A binder for the bacterial ribosome maturation factor RimM faces a surface where nonpolar side chains lie among glutamates, spread over strands and loops. It has to cover the greasy parts without stranding charged or polar groups away from water.

Target sequence: MRGGFGFVKMTKTQRIPLAKIASPHGVKGLVKIFPFGEDIELLESMDVYADDTPVKITLKNALGKFILAEIDIIQSREDAEKWSGTELCVDQDALPAIDEDDTYYYHDLIGLKAADETGQEIGSVIAVDNYGAGDLLEIRKNSGEKFLLPFTDEHVPTVDIEAGTVTIIPMEEL

Starting minibinder, 72 residues: MSKEVYYYFEKAKEAGYDFSNPEEFVEKMLKDPNSPAFVLLSLELGGNIEKIKKMSKEELVELVKKVNKKFQ

Predicted complex (target, then binder):
């Protein structure tokens, strides 16, 4: 991710992951895919890429939290193992209604004041990172203590770049 | 259940972490401080990275047991 180096706004096609190839299913090349969102059906109607490779996907049936799929470049279990872990992406320009309101540059998020739902300042955003699964905010509390928070509507209901604030809902401890 | 917590659960499984063997889980995790297992356990404690770093091996084992039970 390139933040803060003279880039003001992405104006070229950026690829947005909608799902991940999780694992093989069977011996004929079916795969389990893990959807990242509710719009998984878009994978069948859009130009989809596995890394930089264009692919054609046919969704089958749900299997727990996975969806079974056929992918044209995957025709054996060996192929499916090779591609496991790969994200299935689409061009951002093909999803303007989904991504425009929820897309932020990292450097725009770093430094925001984090407040709770009552407006009380808790701390500030000091980093945004992806540990292989999804974007997390790293927040430093005013006490100096740090915590991770998923960057989702559930835990970050409001981002206000103009005000320089982000509203957060902390995760409950187990 | 947060989708991000589930994603880290899956990532830990893909990295070879066995939730049904908590002692082995913790031993493997302590050898790899950048593993998704650390992130997962931190998120289960409200994202508290500092708390995870201060927990004893025995406390981490108990946490893994709780996580295993949660995802059954």
């Amino acid at each position: 991710m390139r933040g803060g180096f003279g880039f003001v706004k992405m104006t070229k096609t950026q690829r947005i992951p909608l799902a991940k190839i999780a694992s093989p299913h069977g011996v004929k090349g079916l795969v389990k895919i893990f959807p990242f969102g509710e719009d998984i059906e878009l994978l069948e109607s859009m130009d989809v890429y596995a890394d930089d490779t264009p692919v054609k996907i046919t969704l089958k049936n749900a299997l727990g939290k996975f969806i079974l799929a056929e992918i044209d470049i995957i025709q054996s279990r060996e192929d499916a193992e090779k591609w496991s872990g790969t994200e299935l992406c689409v061009d951002q320009d093909a999803l303007p209604a989904i991504d425009e309101d929820d897309t932020y540059y990292y450097h725009d998020l770093i430094g925001l004041k984090a407040a709770d739902e009552t407006g009380q300042e808790i701390g500030s955003v000091i980093a945004v990172d992806n540990y292989g699964a999804g974007d997390l905010l790293e927040i430093r509390k005013n006490s100096g203590e740090k915590f991770l928070l998923p960057f989702t509507d559930e835990h970050v209901p409001t981002v206000d770049i103009e005000a320089g604030t982000v509203t957060i809902i902390p995760m409950e401890e187990l | 259940m947060s989708k991000e917590v589930y994603y880290y659960f899956e990532k830990a499984k893909e990295a070879g972490y066995d939730f049904s063997n908590p002692e082995e889980f913790v031993e493997k995790m302590l050898k790899d401080p950048n593993s998704p297992a650390f992130v997962l356990l931190s998120l289960e404690l409200g994202g508290n990275i500092e708390k995870i770093k201060k927990m004893s091996k025995e406390e981490l084992v108990e946490l893994v047991k709780k996580v295993n039970k949660k995802f059954q």

All structures and effects on binding here are computed, not measured. Each variant is made from the running best and compared with it. Mutated residues are always the binder's.

## Variant 1

Loop residue Asn34 goes to Gly. The start has no reliable pose, so no contacts can be assigned. With this mutation, affinity is predicted to hold steady. The placement stays uncertain, and the start remains the running best.

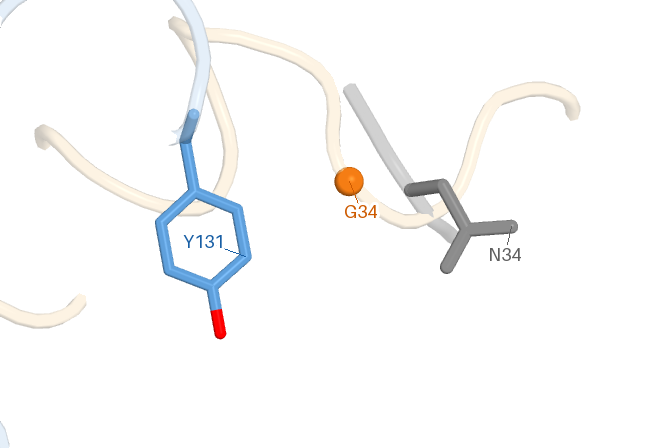
Asn34 to Gly with target Tyr131; in close-ups, old side chains are gray, new ones orange and target residues blue. In every panel, a dashed line is a polar contact in that particular model; the discussion ignores those that don't recur across predictions.

## Variant 2

Met1 goes to Ser and, in helix 3, Pro36 to Asn and Glu44 to Ala, again without known contacts. The predicted call is enhanced binding, and all three carry forward. Ala44 rests on target Leu174, with a hydrogen bond between their backbones. Asn36 grazes target Tyr131 and Ala133, while Ser1 has no lasting partner. Removing a carboxylate beside a leucine may help, but no mutation is isolated.

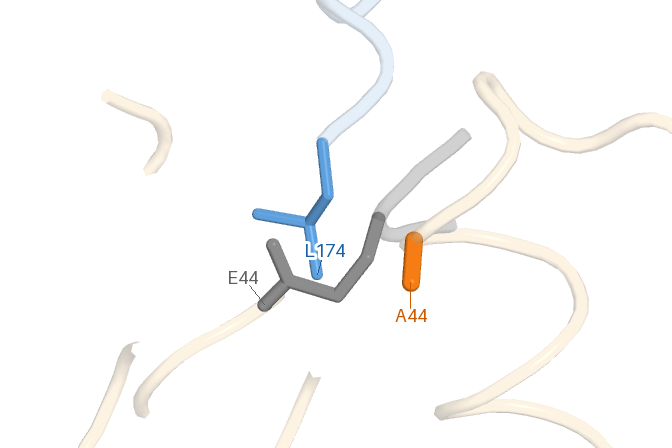
Glu44 to Ala with target Leu174.

## Variant 3

Glu4 goes to Asp and Val39 to Pro. Glu4, in helix 1, lies against target Pro150 and Thr152, near the like charge of Glu154; Val39 lies on target Tyr131. The modelled interface is plausibly more stable, and both are kept. The pose shifts: Asp4 hydrogen-bonds to target His155, though still near Glu154, and Pro39 stays on Tyr131. Binder Tyr8 takes up target Pro150. The gain may reflect this overall reseating.

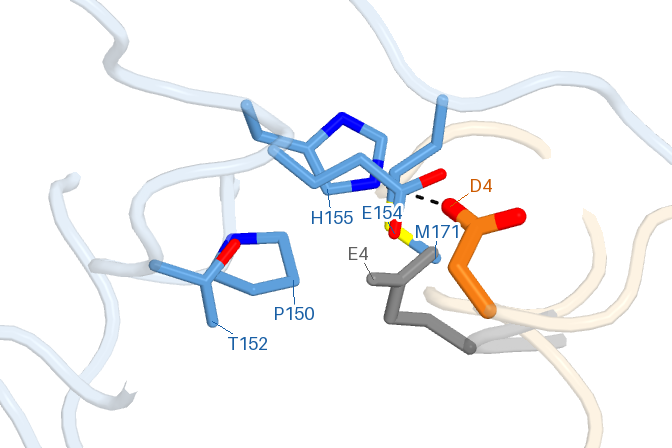
Glu4 to Asp with target Pro150, Thr152, Glu154 and His155.

## Variant 4

Phe38 goes to Arg in helix 3, with Leu63 to Phe and Asn68 to His in helix 5. None consistently touches the target. The variant shows poorer predicted binding and is dropped. The new residues find no partners either, and contacts rearrange elsewhere, with binder Val5 leaving target Met171 and Leu174. The effect is presumably indirect.

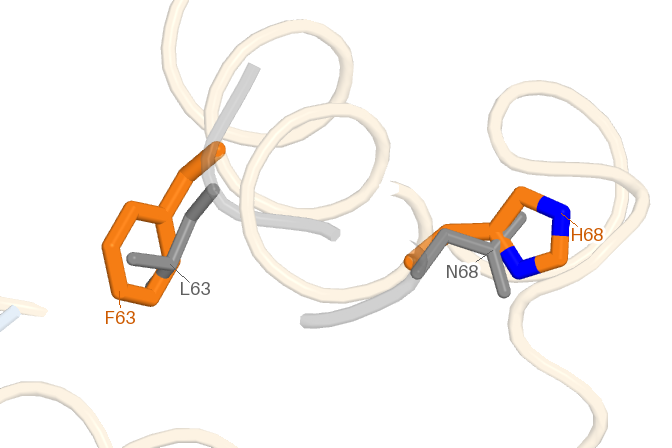
Leu63 to Phe and Asn68 to His, with no target residue near enough to draw.

## Variant 5

Lys70, in helix 5 and without a stable target contact, goes to Tyr. The prediction is a probable loss in affinity, so Lys stays. Tyr70 has no partner either, and the contacts do not explain the loss.

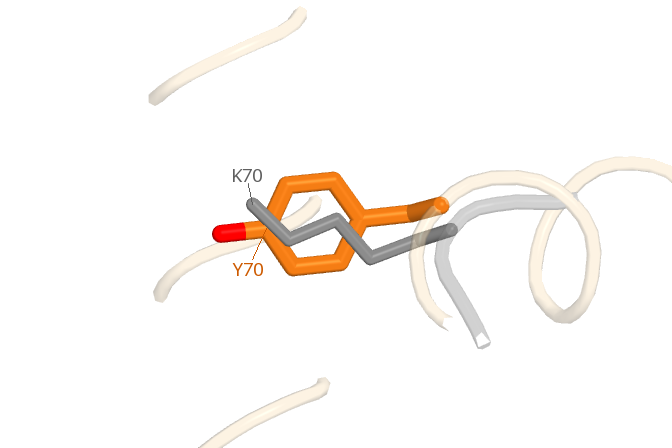
Lys70 to Tyr, with no target residue near enough to draw.

## Variant 6

Pro39, which rests on target Tyr131, goes to Tyr. Should the binder carry this mutation, its affinity is expected to fall sharply; Pro stays. Tyr39 reaches target Leu148 as well as Tyr131, yet the extra contact does not pay. Compact Val and Pro have both fitted here, suggesting that the large ring crowds the interface.

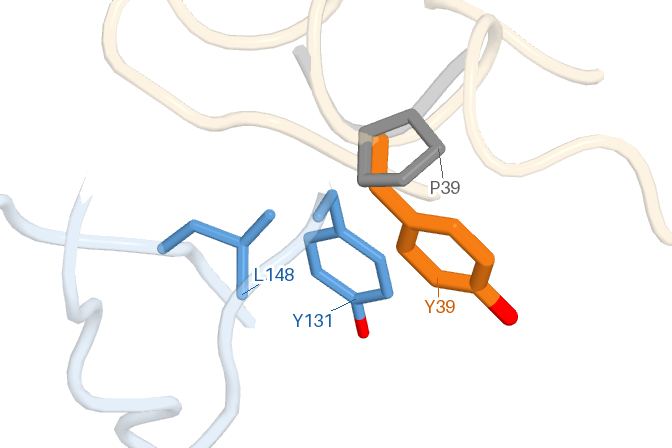
Pro39 to Tyr with target Tyr131 and Leu148.

## Variant 7

Glu50, in helix 4 and with no regular partner, goes to Asp. The predicted call is no effect on binding, and Glu stays. Asp50 hydrogen-bonds to the backbone of target Lys146 but sits near Glu145, so attraction and repulsion may cancel.

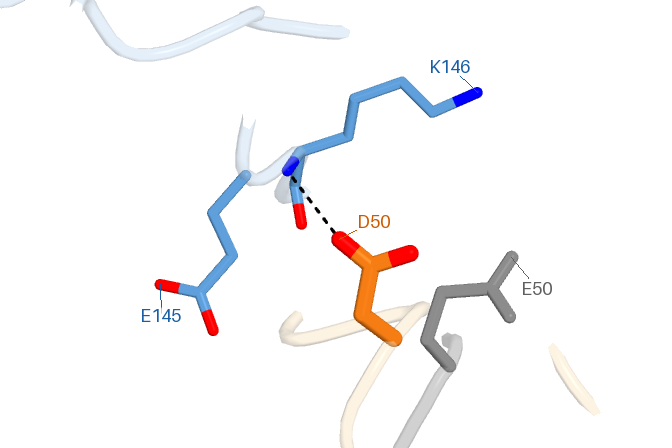
Glu50 to Asp with target Glu145 and Lys146.

## Variant 8

Asn34 to Gly is paired with Lys70 to Tyr; neither old residue holds a target contact. The modelled interface is plausibly less stable, and the pair is dropped. Tyr70 reaches target Leu174, but binder Asp4 trades its hydrogen bond with target His155 for one with Thr152, and binder Tyr17 loses its bond to the target's Tyr131 backbone. Tyr70 alone was also unfavorable, making it the likelier cause.

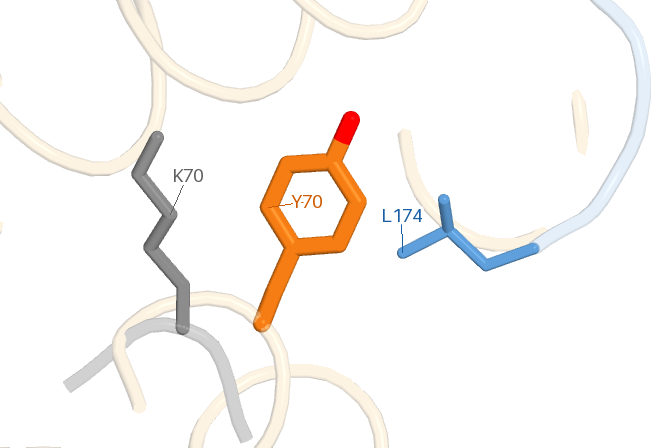
Lys70 to Tyr with target Leu174, the old binder overlaid on the new pose.

## Variant 9

Asp4 goes to Glu and Asn36 to Thr. Asp4 touches target Glu154 and hydrogen-bonds to His155; Asn36 lies on target Tyr131. This variant shows poorer computed binding and is set aside. Thr36 keeps its contact, while Glu4 loses His155 and remains beside Glu154. Keeping the repulsion without the bond could be costly, though Thr36 may contribute.

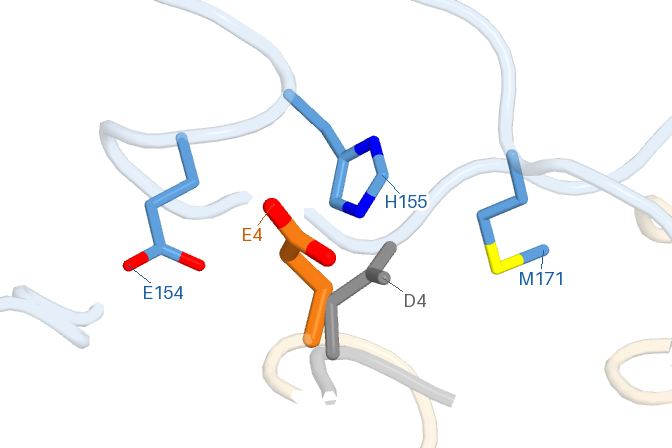
Asp4 to Glu with target Glu154, His155 and Met171.

## Variant 10

Ser1 goes to Asn, Asp4 to His and Tyr7 to Phe. Ser1 is free, Asp4 meets target Glu154 and His155, and Tyr7 brushes target Thr11 and Thr13. The prediction is probably no real difference, so none is kept. Asn1 skims target Glu172, and Phe7 settles against both threonines. His4 gives up the His155 bond but also the repulsion, and binder Tyr8 gains a hydrogen bond to target Thr152. These changes may balance.

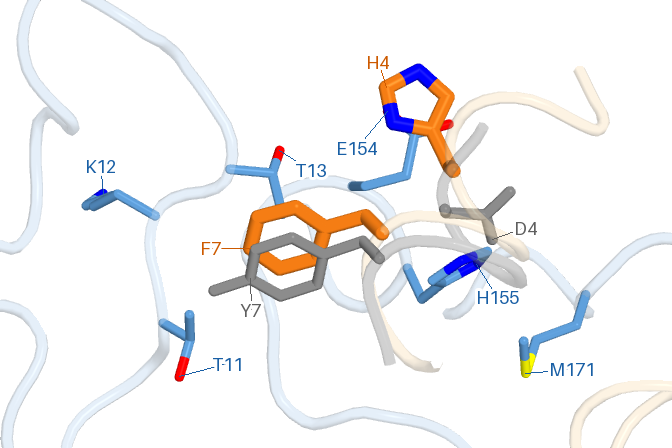
Asp4 to His and Tyr7 to Phe with target Thr11, Thr13, Glu154 and His155.

## Variant 11

Phe38, still without a firm contact, goes to Arg alone. Affinity is expected to hold steady, and Phe stays. Arg38 also finds no partner. The loss in variant 4 therefore probably involves the helix 5 mutations.

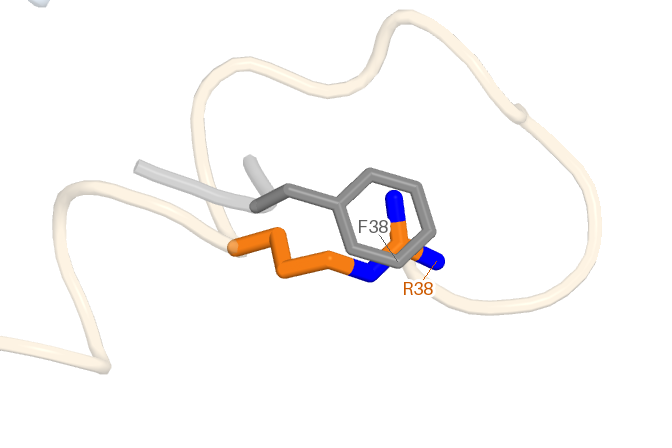
Phe38 to Arg, with no target residue near enough to draw.

## Variant 12

Ala15, in helix 1 and just touching target Gly132, goes to Glu, and the unpartnered Asn34 goes to Gly. The predicted call is enhanced binding, giving a new running best. Both new residues graze target Tyr131, and Gly34 also brushes target Gly64 and Lys65. The pose shifts: binder Ser1 hydrogen-bonds to target Glu154 and His155, and binder Asp4 moves onto target Pro150. This repositioning may explain the gain, which cannot be assigned to either mutation.

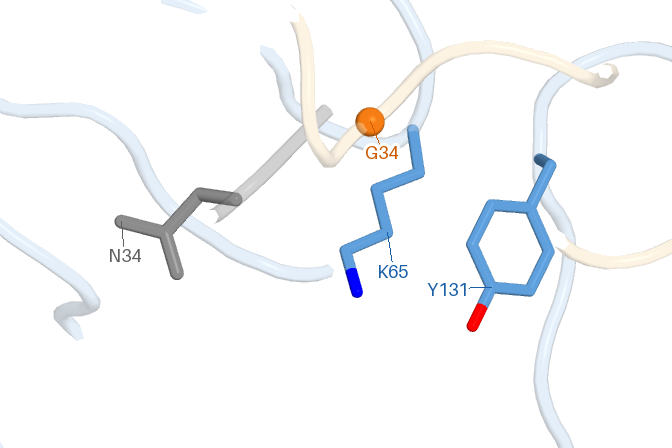
Asn34 to Gly with target Lys65 and Tyr131, the old binder overlaid on the new pose.

## Variant 13

Lys3 goes to Tyr, Leu43 to Ser and Val67 to Ile. Lys3 and Val67 lightly touch target Glu154 and Leu174 respectively, while Leu43, in helix 3, covers target Leu148, Pro150 and Met171. The modelled interface is plausibly much less stable, and the variant is dropped. Ser43 keeps only Met171, Tyr3 has no partner, Ile67 still skims Leu174, and binder Ser1 loses its hydrogen bonds. A small polar residue on a nonpolar patch is the main suspect, though untested alone.

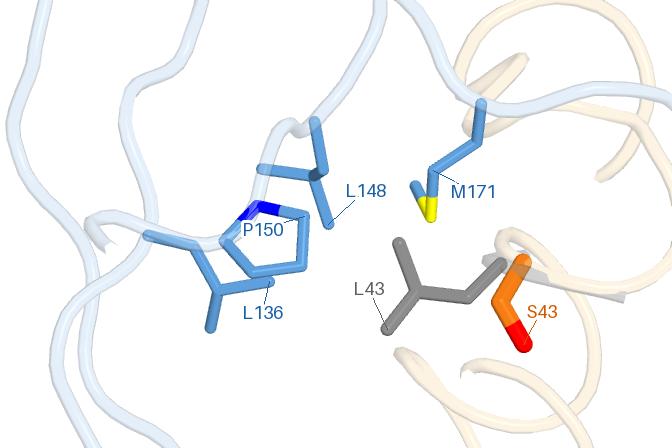
Leu43 to Ser with target Leu136, Leu148, Pro150 and Met171.

## Variant 14

Gly46 goes to Leu and Val67 to Phe. Gly46, in a loop, passes lightly over target Phe147, Leu148 and Met171 to Glu173; Val67 skims target Leu174. The variant shows far poorer predicted binding and is discarded. No reliable pose remains. Either larger side chain may lack room, and the loop may need glycine's backbone freedom.

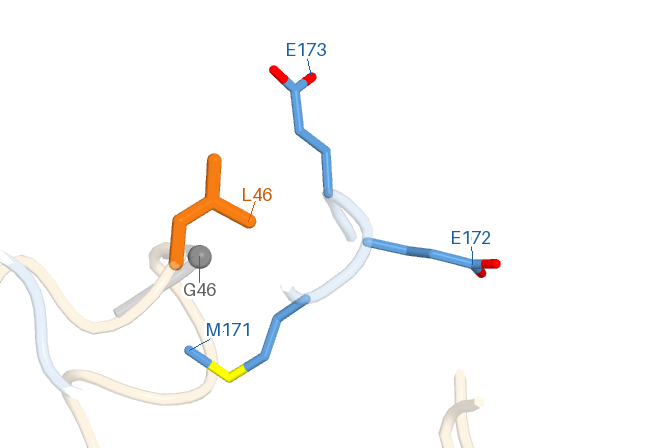
Gly46 to Leu with target Met171, Glu172 and Glu173.

## Variant 15

Glu50, now brushing target Lys146, goes to Asp. The prediction is a probable gain in affinity, and Asp50 carries forward. It hydrogen-bonds to the Lys146 backbone as in variant 7, but without the close approach to target Glu145. The shifted pose may let the bond pay off, even though binder Lys53 now nears the like charge of Lys146.

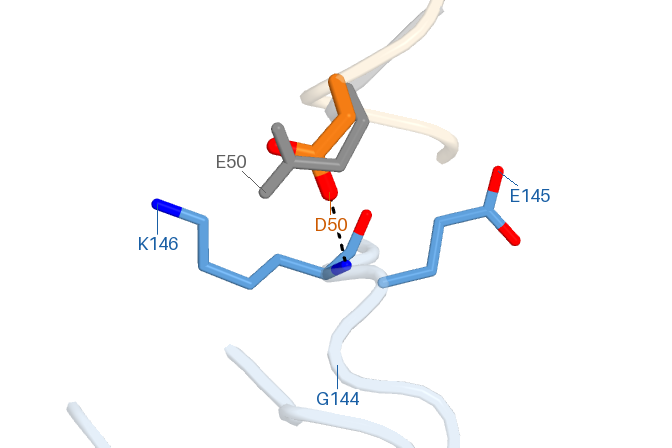
Glu50 to Asp with target Gly144, Glu145 and Lys146, the old binder overlaid on the new pose.

## Variant 16

In helix 5, Leu60 goes to Lys and Lys70 to Tyr. Leu60 has no target partner, and Lys70 lies on target Leu174. With both mutations, affinity is predicted to hold steady; neither is kept. Lys60 stays free. Tyr70 adds target Phe34 and Lys65, while binder Val5 replaces binder Lys66 on Leu174. Contacts seem to be redistributed without net benefit.

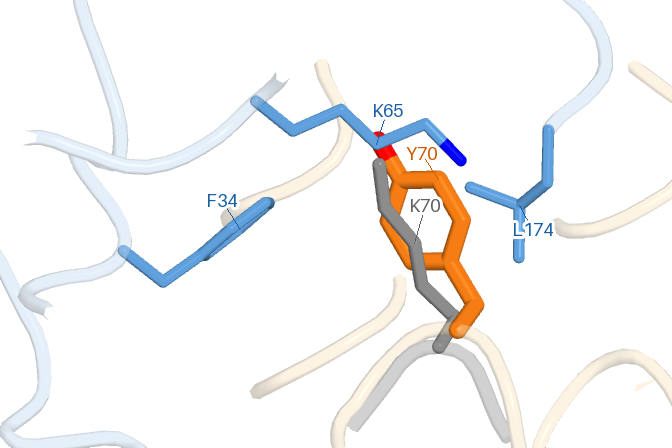
Lys70 to Tyr with target Phe34, Lys65 and Leu174, the old binder overlaid on the new pose.

## Variant 17

Phe38, which now rests against target Tyr131, goes to Arg. The predicted call is no effect on binding, and Phe stays. Arg38 only grazes Tyr131, suggesting that the aromatic contact contributes little.

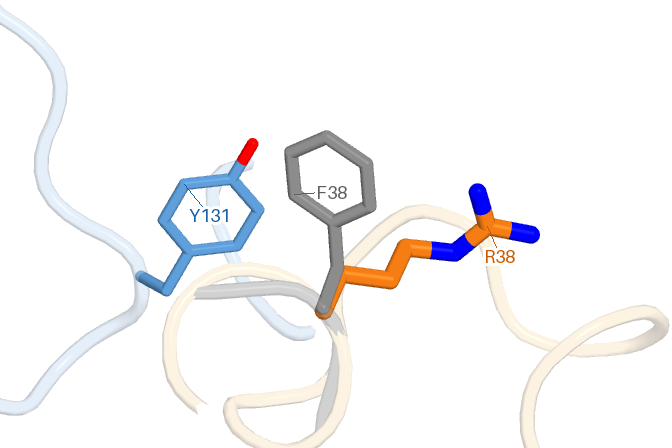
Phe38 to Arg with target Tyr131, the old binder overlaid on the new pose.

## The resulting design

The overall best is variant 15, carrying Ser1, Asp4, Glu15, Gly34, Asn36, Pro39, Ala44 and Asp50. It has a confidently modelled interface and far better predicted binding than the start.

Its sequence: SSKDVYYYFEKAKEEGYDFSNPEEFVEKMLKDPGSNAFPLLSLALGGNIDKIKKMSKEELVELVKKVNKKFQ

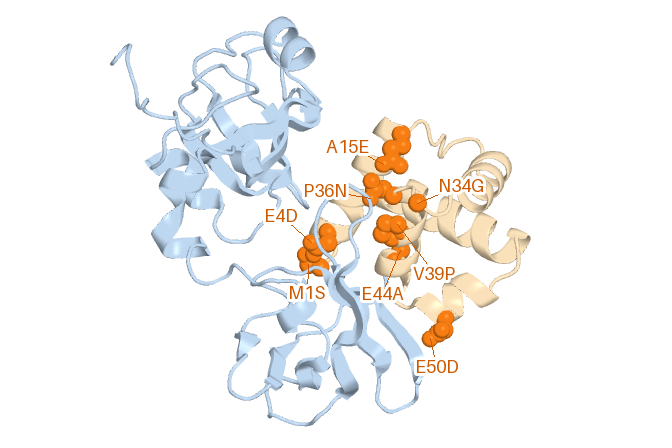
The final complex, with the target pale blue, the binder pale orange and side chains that differ from the start as orange spheres.

## What this target wants

The predictions favor nonpolar cover for the target's nonpolar patches: binder Leu43 over target Leu148, Pro150 and Met171, and binder Ile49 against target Phe147 and Leu148. Compact Pro39 suits target Tyr131, while binder Ala44, Lys66, Lys70 and Phe71 gather around target Leu174. Binder Tyr7 and Tyr8 lie on target Ala133.

They also favor hydrogen bonds to the target's backbone, made by binder Gly47 to Leu148, Ile49 and Asp50 to Lys146, Ala44 to Leu174 and Asn36 to Tyr131. Short polar side chains suit the edges, with binder Ser1 and Asp4 near target Glu154. Binder Lys51 forms a salt bridge with target Glu173, although it is never varied.

The predictions disfavor Tyr at binder position 39 and, on evidence from combined mutations, Ser at 43 and added bulk at 46 and 67. Arg38 and Tyr70 offer no predicted gain. A mutation that looks neutral in one pose, as Asp50 first does, can be worth retrying once the pose moves.